Client: The target is a DeoR-like transcriptional repressor C-terminal sensor domain-containing protein from Eubacteriales. Its sequence is: MSRFHYDKAFFGASAVDASFGASATREIEAAVKRCVYANVEESYLLADHTKFGKKNLIKYNDVSEYQLIFTDEELETEQKNKVIRQGGRFCE
The starting nanobody is: QVQLQESGGGLVQPGGSLRLSCAASGTTVSLHNMGWYRQAPGKERELVASINPRGRTRYAESVEGRFTISRDNVKNTLYLQMNSLKPEDTAMYYCRDIPSDSWGQGTQVTVSS

A model of the two together, with the target as the first chain:
Amino acid sequence: MSRFHYDKAFFGASAVDASFGASATREIEAAVKRCVYANVEESYLLADHTKFGKKNLIKYNDVSEYQLIFTDEELETEQKNKVIRQGGRFCE
Amino acid sequence: QVQLQESGGGLVQPGGSLRLSCAASGTTVSLHNMGWYRQAPGKERELVASINPRGRTRYAESVEGRFTISRDNVKNTLYLQMNSLKPEDTAMYYCRDIPSDSWGQGTQVTVSS
Repeated sequence: MSRFHYDKAFFGASAVDASFGASATREIEAAVKRCVYANVEESYLLADHTKFGKKNLIKYNDVSEYQLIFTDEELETEQKNKVIRQGGRFCE
Repeated sequence: QVQLQESGGGLVQPGGSLRLSCAASGTTVSLHNMGWYRQAPGKERELVASINPRGRTRYAESVEGRFTISRDNVKNTLYLQMNSLKPEDTAMYYCRDIPSDSWGQGTQVTVSS
């Protein structure tokens, strides 16, 4: 994984809450994502609008920990602003 | 077991400066994403500044250019230098160890003439 030149990782997510962060329903998924995050220089989040405002059981990253968050054009402005206030940064 | 203790808040006139400190134990500030947050009455807590283990910083738009986050790895202490303070900066300021979601008790900053 980070043995040679892996400087960047792109993460999907099923649930992203502005305050709780990115979360998973299963511990193994959360643990894998935390491990990958710990071993790369830059982390990016890919999540369409349907993933925001949701919480699963196990937090694995804060929204401020991603260099950029990529979403679609349908994410509501207030949802986007909540994430920004917690330190998230969107592409554009 | 993470313990964070903020200090350095107080009453200051507009245009003034303060430096907040956060003494940490049970964590190493140089190895974790660390942040300063603030909460004004009736508002949501918001990120003010963060710093990662590589030294990359992030600032809320409202404070950029005026506030500086830093750390002293020997003292295991996180700092927030706050310059050109405005009444809108009045809030309780909290230190956070982001990975463990651990918070201090907060220190009050009040900017008023």

Consultant: Every structure and every binding outcome we discuss is computed; none of these proteins has been made or tested in the lab.

Client: Consider N33→R, numbering the nanobody straight along its chain. N33 sits in CDR1, hydrogen-bonds to the target's Y37 and E65, and packs against E65. Is the mutation predicted to raise, lower or preserve binding?

Consultant: To lower it, by a wide margin, so the starting design remains the template. The model finds no reliable placement for R33, so there are no new contacts to read. A plausible reason is size: arginine is much bulkier than asparagine, and its attraction to an acid like E65 doesn't make up for that.

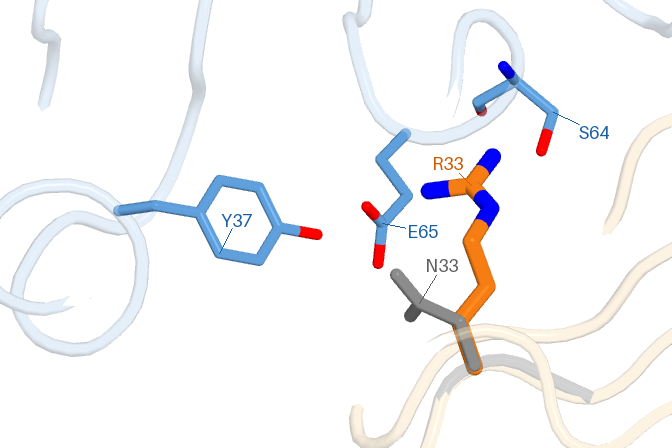
N33→R, with the old side chain in gray, the new one in orange and target residues Y37, S64 and E65 in blue, laid onto the earlier design's pose. Each close-up shows one of several predicted models, with close polar atoms joined by dashes; the discussion ignores those that don't recur across predictions.

Client: Claim: the variant with R54→K and P99→S is predicted to bind better than the template. R54, in CDR2, packs on the target's E41; P99, in CDR3, only grazes E65. Agree or disagree?

Consultant: Agree; it is predicted to bind better, and it becomes the template. K54 still packs on E41 and S99 still just grazes E65. What's new is nearby in CDR3: the binder's D101 now forms a salt bridge with the target's K59. Opposite charges pairing up probably helps, but the two mutations came together, so neither can take the credit yet.

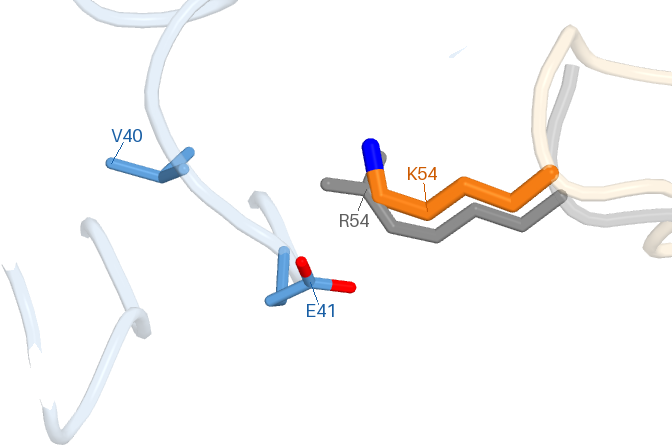
R54→K, with target residues V40 and E41.

Client: Does R58→T enhance predicted binding? R58, in CDR2, hydrogen-bonds through its side chain to the backbone of the target's S64, Y66, Q67 and G87. It also packs on R89, despite the like charge there.

Consultant: No, it reduces predicted binding, so R58 stays. T58 keeps the packing on R89 but loses all those hydrogen bonds. Threonine is probably too short to replace them.

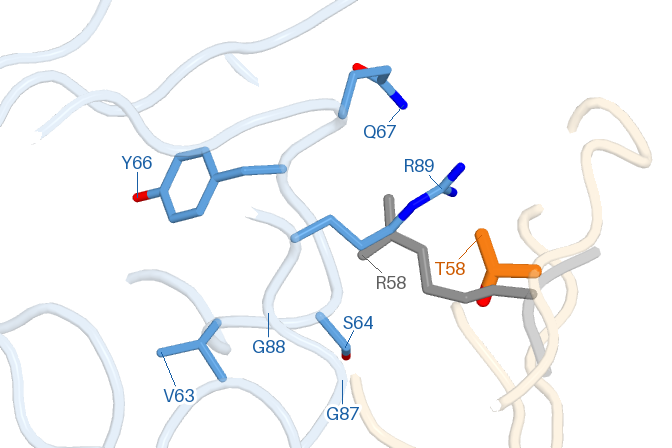
R58→T, with target residues V63, S64, Y66, Q67, G87, G88 and R89.

Client: Does pairing R58→G with S99→E favour predicted binding or disfavour it? R58 has the contacts just described, and S99 grazes E65.

Consultant: Strongly disfavours it, and the template stands. G58 has no side chain and merely grazes R89. E99 gains a salt bridge with the target's R34 but also sits near E65, acid beside acid, and the D101–K59 salt bridge disappears. The likely reason is that one new ionic pair can't offset these losses, though the two mutations' shares can't be separated.

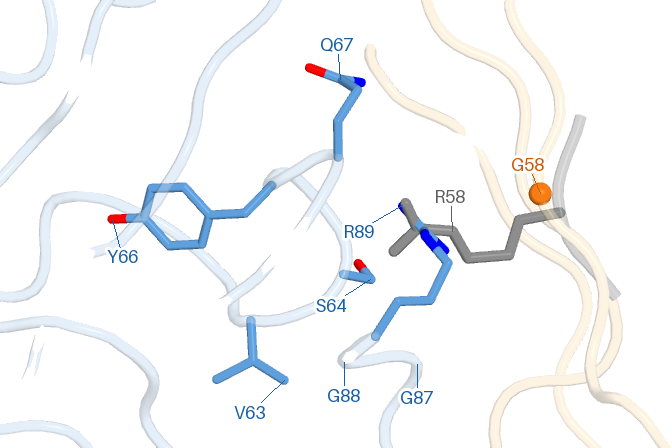
R58→G, with target residues V63, S64, Y66, Q67, G87, G88 and R89.

Client: Were the template to carry K54→R, restoring the original residue, how would it be expected to fare? K54 packs on E41.

Consultant: Likely on par, so K54 is kept. R54 packs on E41 just as K54 does, and both are long and positively charged, which seems to be enough beside an acid. This also suggests that the earlier gain owed more to P99→S than to R54→K.

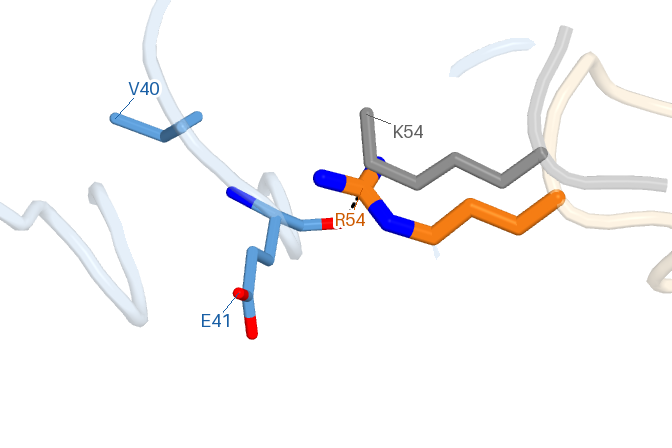
K54→R, with target residues V40 and E41.

Client: Does R56→K improve the predicted fit to the target? R56, also in CDR2, forms a salt bridge with the target's E42.

Consultant: No, predicted binding is about unchanged, and the template keeps R56. K56 gives up the salt bridge and only grazes Q67. The contacts alone would suggest a loss, so they don't explain this result; perhaps that salt bridge contributes little.

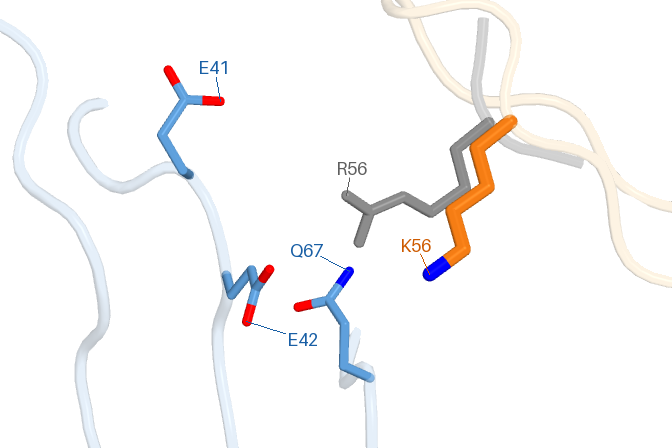
R56→K, with target residues E41, E42 and Q67.

Client: Consider N33→H with Y59→W. N33 hydrogen-bonds to Y37 and E65 and packs on E65. The binder's Y59, in CDR2, makes a backbone hydrogen bond to the target's R89. Is binding predicted to rise, fall or hold?

Consultant: To fall, so neither mutation is adopted. H33 still packs on E65 but makes neither of asparagine's hydrogen bonds, and W59 has no lasting contact with the target. Lost hydrogen bonding is the likely cause, but the pair doesn't show which position matters more.

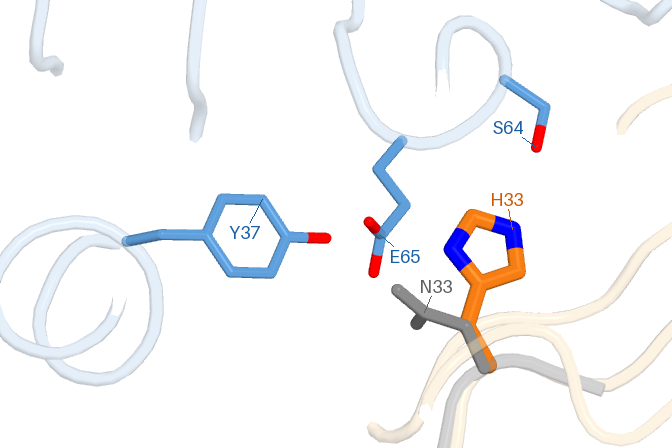
N33→H, with target residues Y37, S64 and E65.

Client: Claim: D101→T gives a better predicted binder than the template. D101, in CDR3, holds the salt bridge with K59. Agree or disagree?

Consultant: Disagree; it is predicted to bind far worse, and D101 stays. T101 makes no steady contact with the target. Threonine is uncharged, so it can't form a salt bridge with K59, and this single mutation is good evidence that the acid matters in the model.

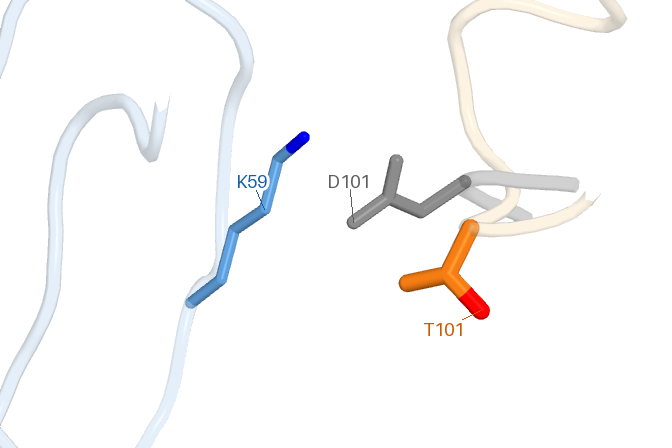
D101→T, with target residue K59.

Client: Does S99→H with D101→E enhance predicted binding? S99 grazes E65, and D101 pairs with K59. Glutamate would at least keep the negative charge.

Consultant: No, it reduces it severely, and the template is unchanged. H99 is busy: it hydrogen-bonds to the target's R34 and E65 and packs on R34, N61 and E65. But E101 only grazes F20, leaving K59 without its salt bridge. The binder's R96 also loses its salt bridge with D62, and I98 its packing on E65. New hydrogen bonds, from R56 to the backbone of E41 and from I98's backbone to K59, don't rescue it. Perhaps the larger side chains disturb CDR3, but the pair can't tell us which is at fault.

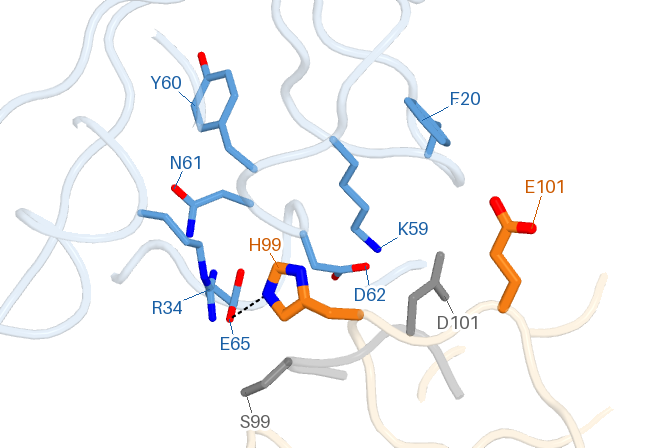
S99→H and D101→E, with target residues F20, R34, K59, Y60, N61, D62 and E65.

Client: Does N52→D with I98→L favour predicted binding or disfavour it? N52, in CDR2, has no steady contact with the target; I98, in CDR3, packs on D62 and E65.

Consultant: Disfavours it, so both original residues stay. D52 still touches nothing steadily, and L98 keeps D62 but loses E65. K54 and R56 gain hydrogen bonds to the backbones of V40 and E41, while R58 loses the one to Q67. Leucine's different shape may suit this spot less well, but the pair leaves that open.

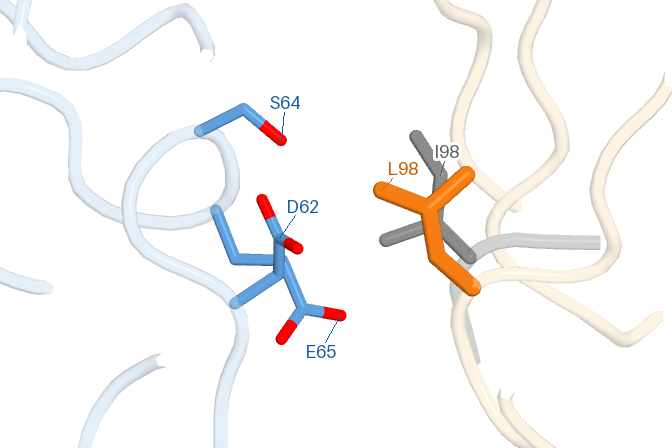
I98→L, with target residues D62, S64 and E65.

Client: Were the template to carry T28→I and I98→L, how would it be expected to fare? T28, in CDR1, has no steady target contact, and I98 packs on D62 and E65.

Consultant: Likely far worse, so the template holds. The model can't place either new side chain reliably, which leaves no contacts to explain the drop. Leucine at 98 has now appeared in two losing pairs, but never alone.

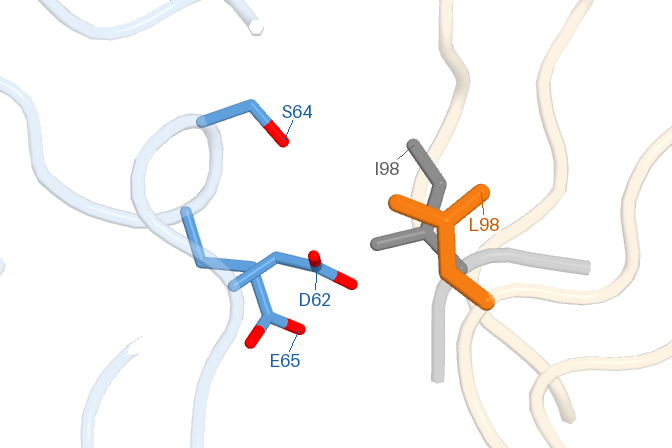
I98→L, with target residues D62, S64 and E65.

Client: Does N33→I improve the predicted fit? N33 still has its hydrogen bonds to Y37 and E65.

Consultant: No, predicted binding worsens greatly, and N33 stays. No dependable pose emerges for I33. Isoleucine's side chain is greasy and can't hydrogen-bond, which probably makes it a poor partner for polar Y37 and E65.

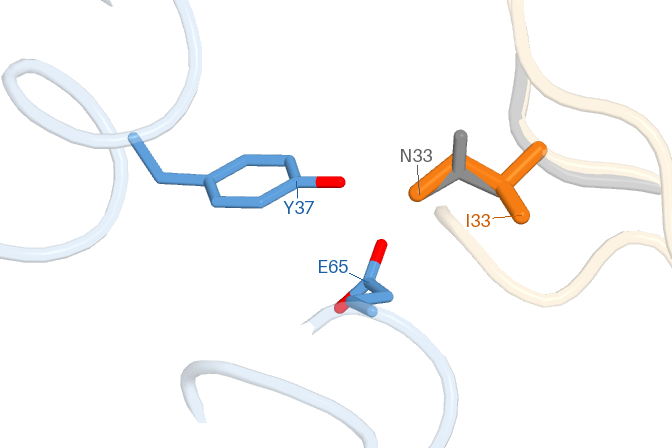
N33→I, with target residues Y37 and E65, laid onto the earlier design's pose.

Client: Consider N52→D by itself. N52 has no steady target contact. Is binding predicted to rise, fall or hold?

Consultant: To rise, and D52 joins the template. D52 doesn't touch the target steadily either. Elsewhere, R56 gains a hydrogen bond to the backbone of E41, while R58 loses the one to Q67. With one gained and one lost, the contacts don't really explain the improvement. It does suggest that I98→L caused the drop when the two were paired.

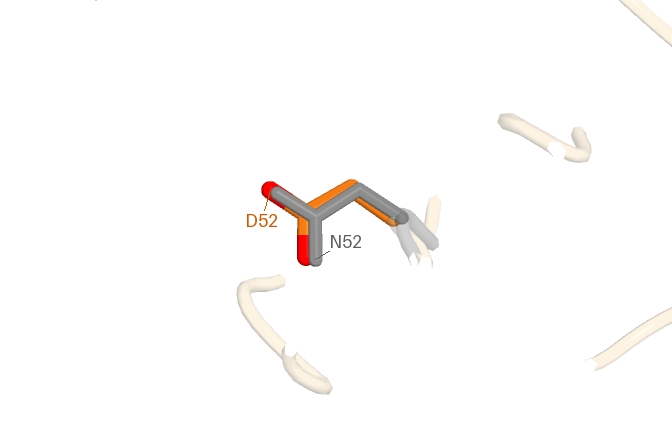
N52→D, with no target residue close enough to be drawn.

Client: Claim: with D52 in place, K54→R now gives a better predicted binder. K54 packs on E41. Agree or disagree?

Consultant: Disagree; it's predicted to be about equal, so K54 remains. R54 packs on E41 and now forms a salt bridge with it as well, yet the outcome doesn't move. Either long, positive side chain appears to serve here.

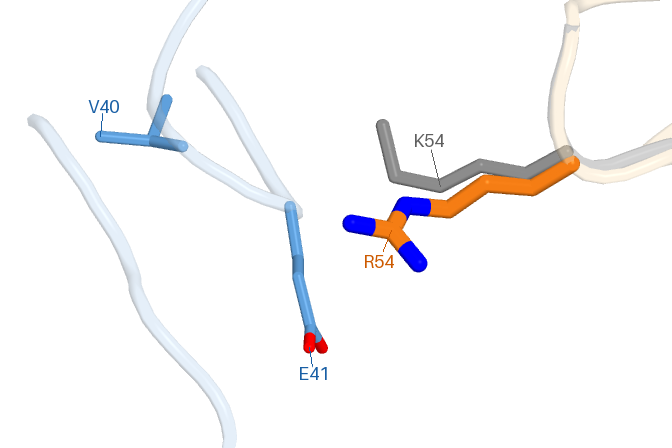
K54→R, with target residues V40 and E41.

Client: Does R58→K with R96→K enhance predicted binding? R58 hydrogen-bonds to the backbone of S64, Y66 and G87 and packs on R89. R96, in CDR3, forms a salt bridge with D62, with K59's like charge nearby.

Consultant: No, predicted binding is practically unaltered, and the arginines stay. Both lysines reproduce the contacts of the residues they replace. Length and positive charge are probably what count at these two positions, rather than arginine itself.

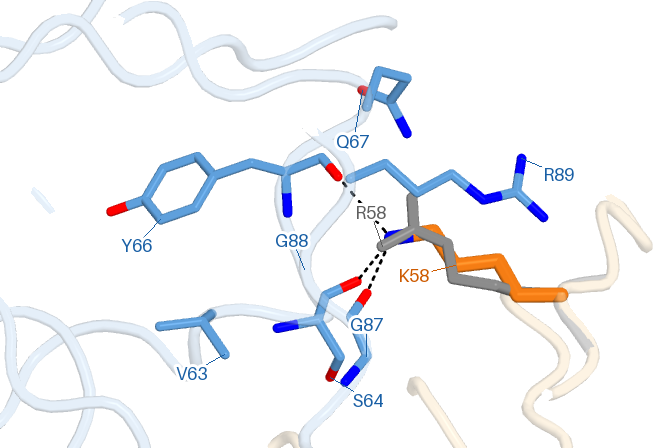
R58→K, with target residues V63, S64, Y66, Q67, G87, G88 and R89.

Client: Does T57→L favour predicted binding or disfavour it? T57, in CDR2, just grazes R89.

Consultant: Neither, it seems, so T57 is kept. L57 grazes R89 in the same way. With so little contact before or after, the side chain probably has little influence here.

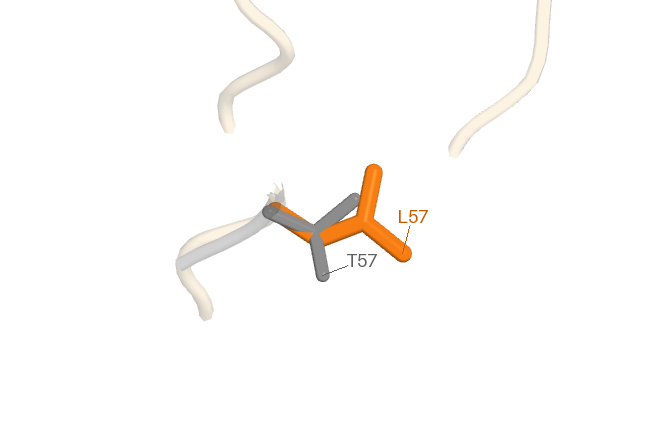
T57→L, with no target residue close enough to be drawn.

Client: Were the template to carry N33→R and R58→N, how would it be expected to fare? Both positions hydrogen-bond to the target, N33 to Y37 and E65, R58 to the backbone of S64, Y66 and G87.

Consultant: Likely far worse, so the template is unchanged. R33 packs on S64 and E65 but makes no hydrogen bonds to the target. N58 packs on R89 and keeps only the hydrogen bond to G87, probably because it is shorter. The binder's E44 also loses its salt bridge with the target's R85. The shares can't be divided, though N33→R did badly alone too.

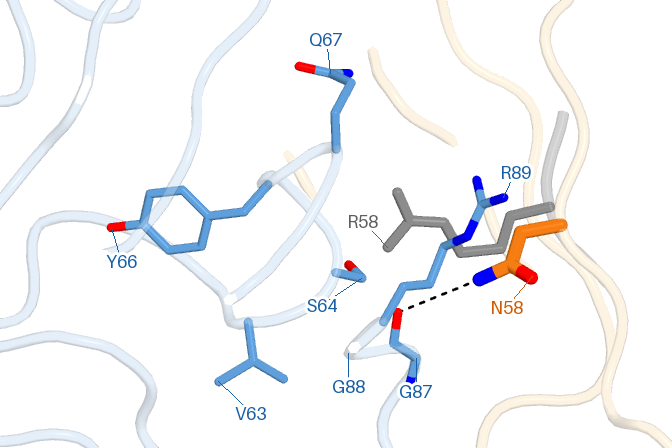
R58→N, with target residues V63, S64, Y66, Q67, G87, G88 and R89.

Client: So which design is best?

Consultant: The current template, which carries N52→D, R54→K and P99→S and is predicted to bind far better than the start: QVQLQESGGGLVQPGGSLRLSCAASGTTVSLHNMGWYRQAPGKERELVASIDPKGRTRYAESVEGRFTISRDNVKNTLYLQMNSLKPEDTAMYYCRDISSDSWGQGTQVTVSS

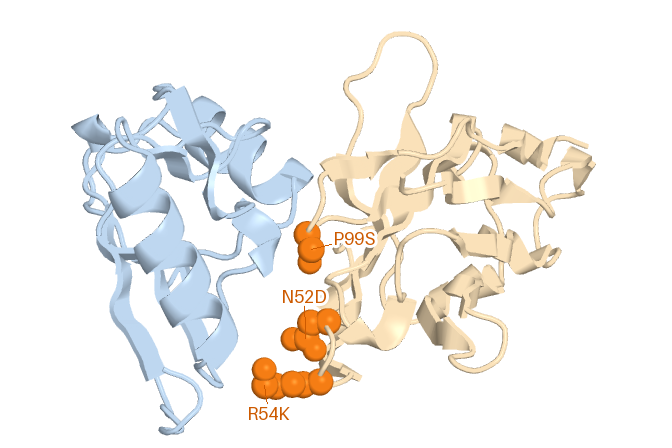
The whole final complex, with the target in pale blue, the binder in pale orange and the side chains that differ from the start as orange spheres.

Client: What does this target want from a binder?

Consultant: The predictions favor these choices:

At 33, keep asparagine, which hydrogen-bonds to Y37 and E65. Arginine and isoleucine each failed badly alone, and histidine fell in a pair.

At 58, use a long, positive side chain that reaches the backbone around S64, Y66 and G87. Threonine lost ground alone, glycine and asparagine fell in pairs, and lysine held level alongside R96→K. That same pair suggests either basic residue can meet D62 from position 96.

At 101, keep aspartate for K59. Threonine is clearly poor, and glutamate failed, though only alongside S99→H.

At 99, small serine looks best; glutamate and histidine both fell, but always with a partner mutation. At 98, isoleucine looks safer than leucine.

Position 54 accepts lysine or arginine beside E41, while 56 and 57 tolerated the swaps tried. Aspartate at 52 helps for reasons the contacts don't show.

The framework stretch from E44 to L47 also meets the target, around R85 to G87, but it was never varied, so its needs remain open.

Above all, avoid trading away the polar and charged partnerships at 33, 58 and 101. New contacts elsewhere didn't make up for losing them.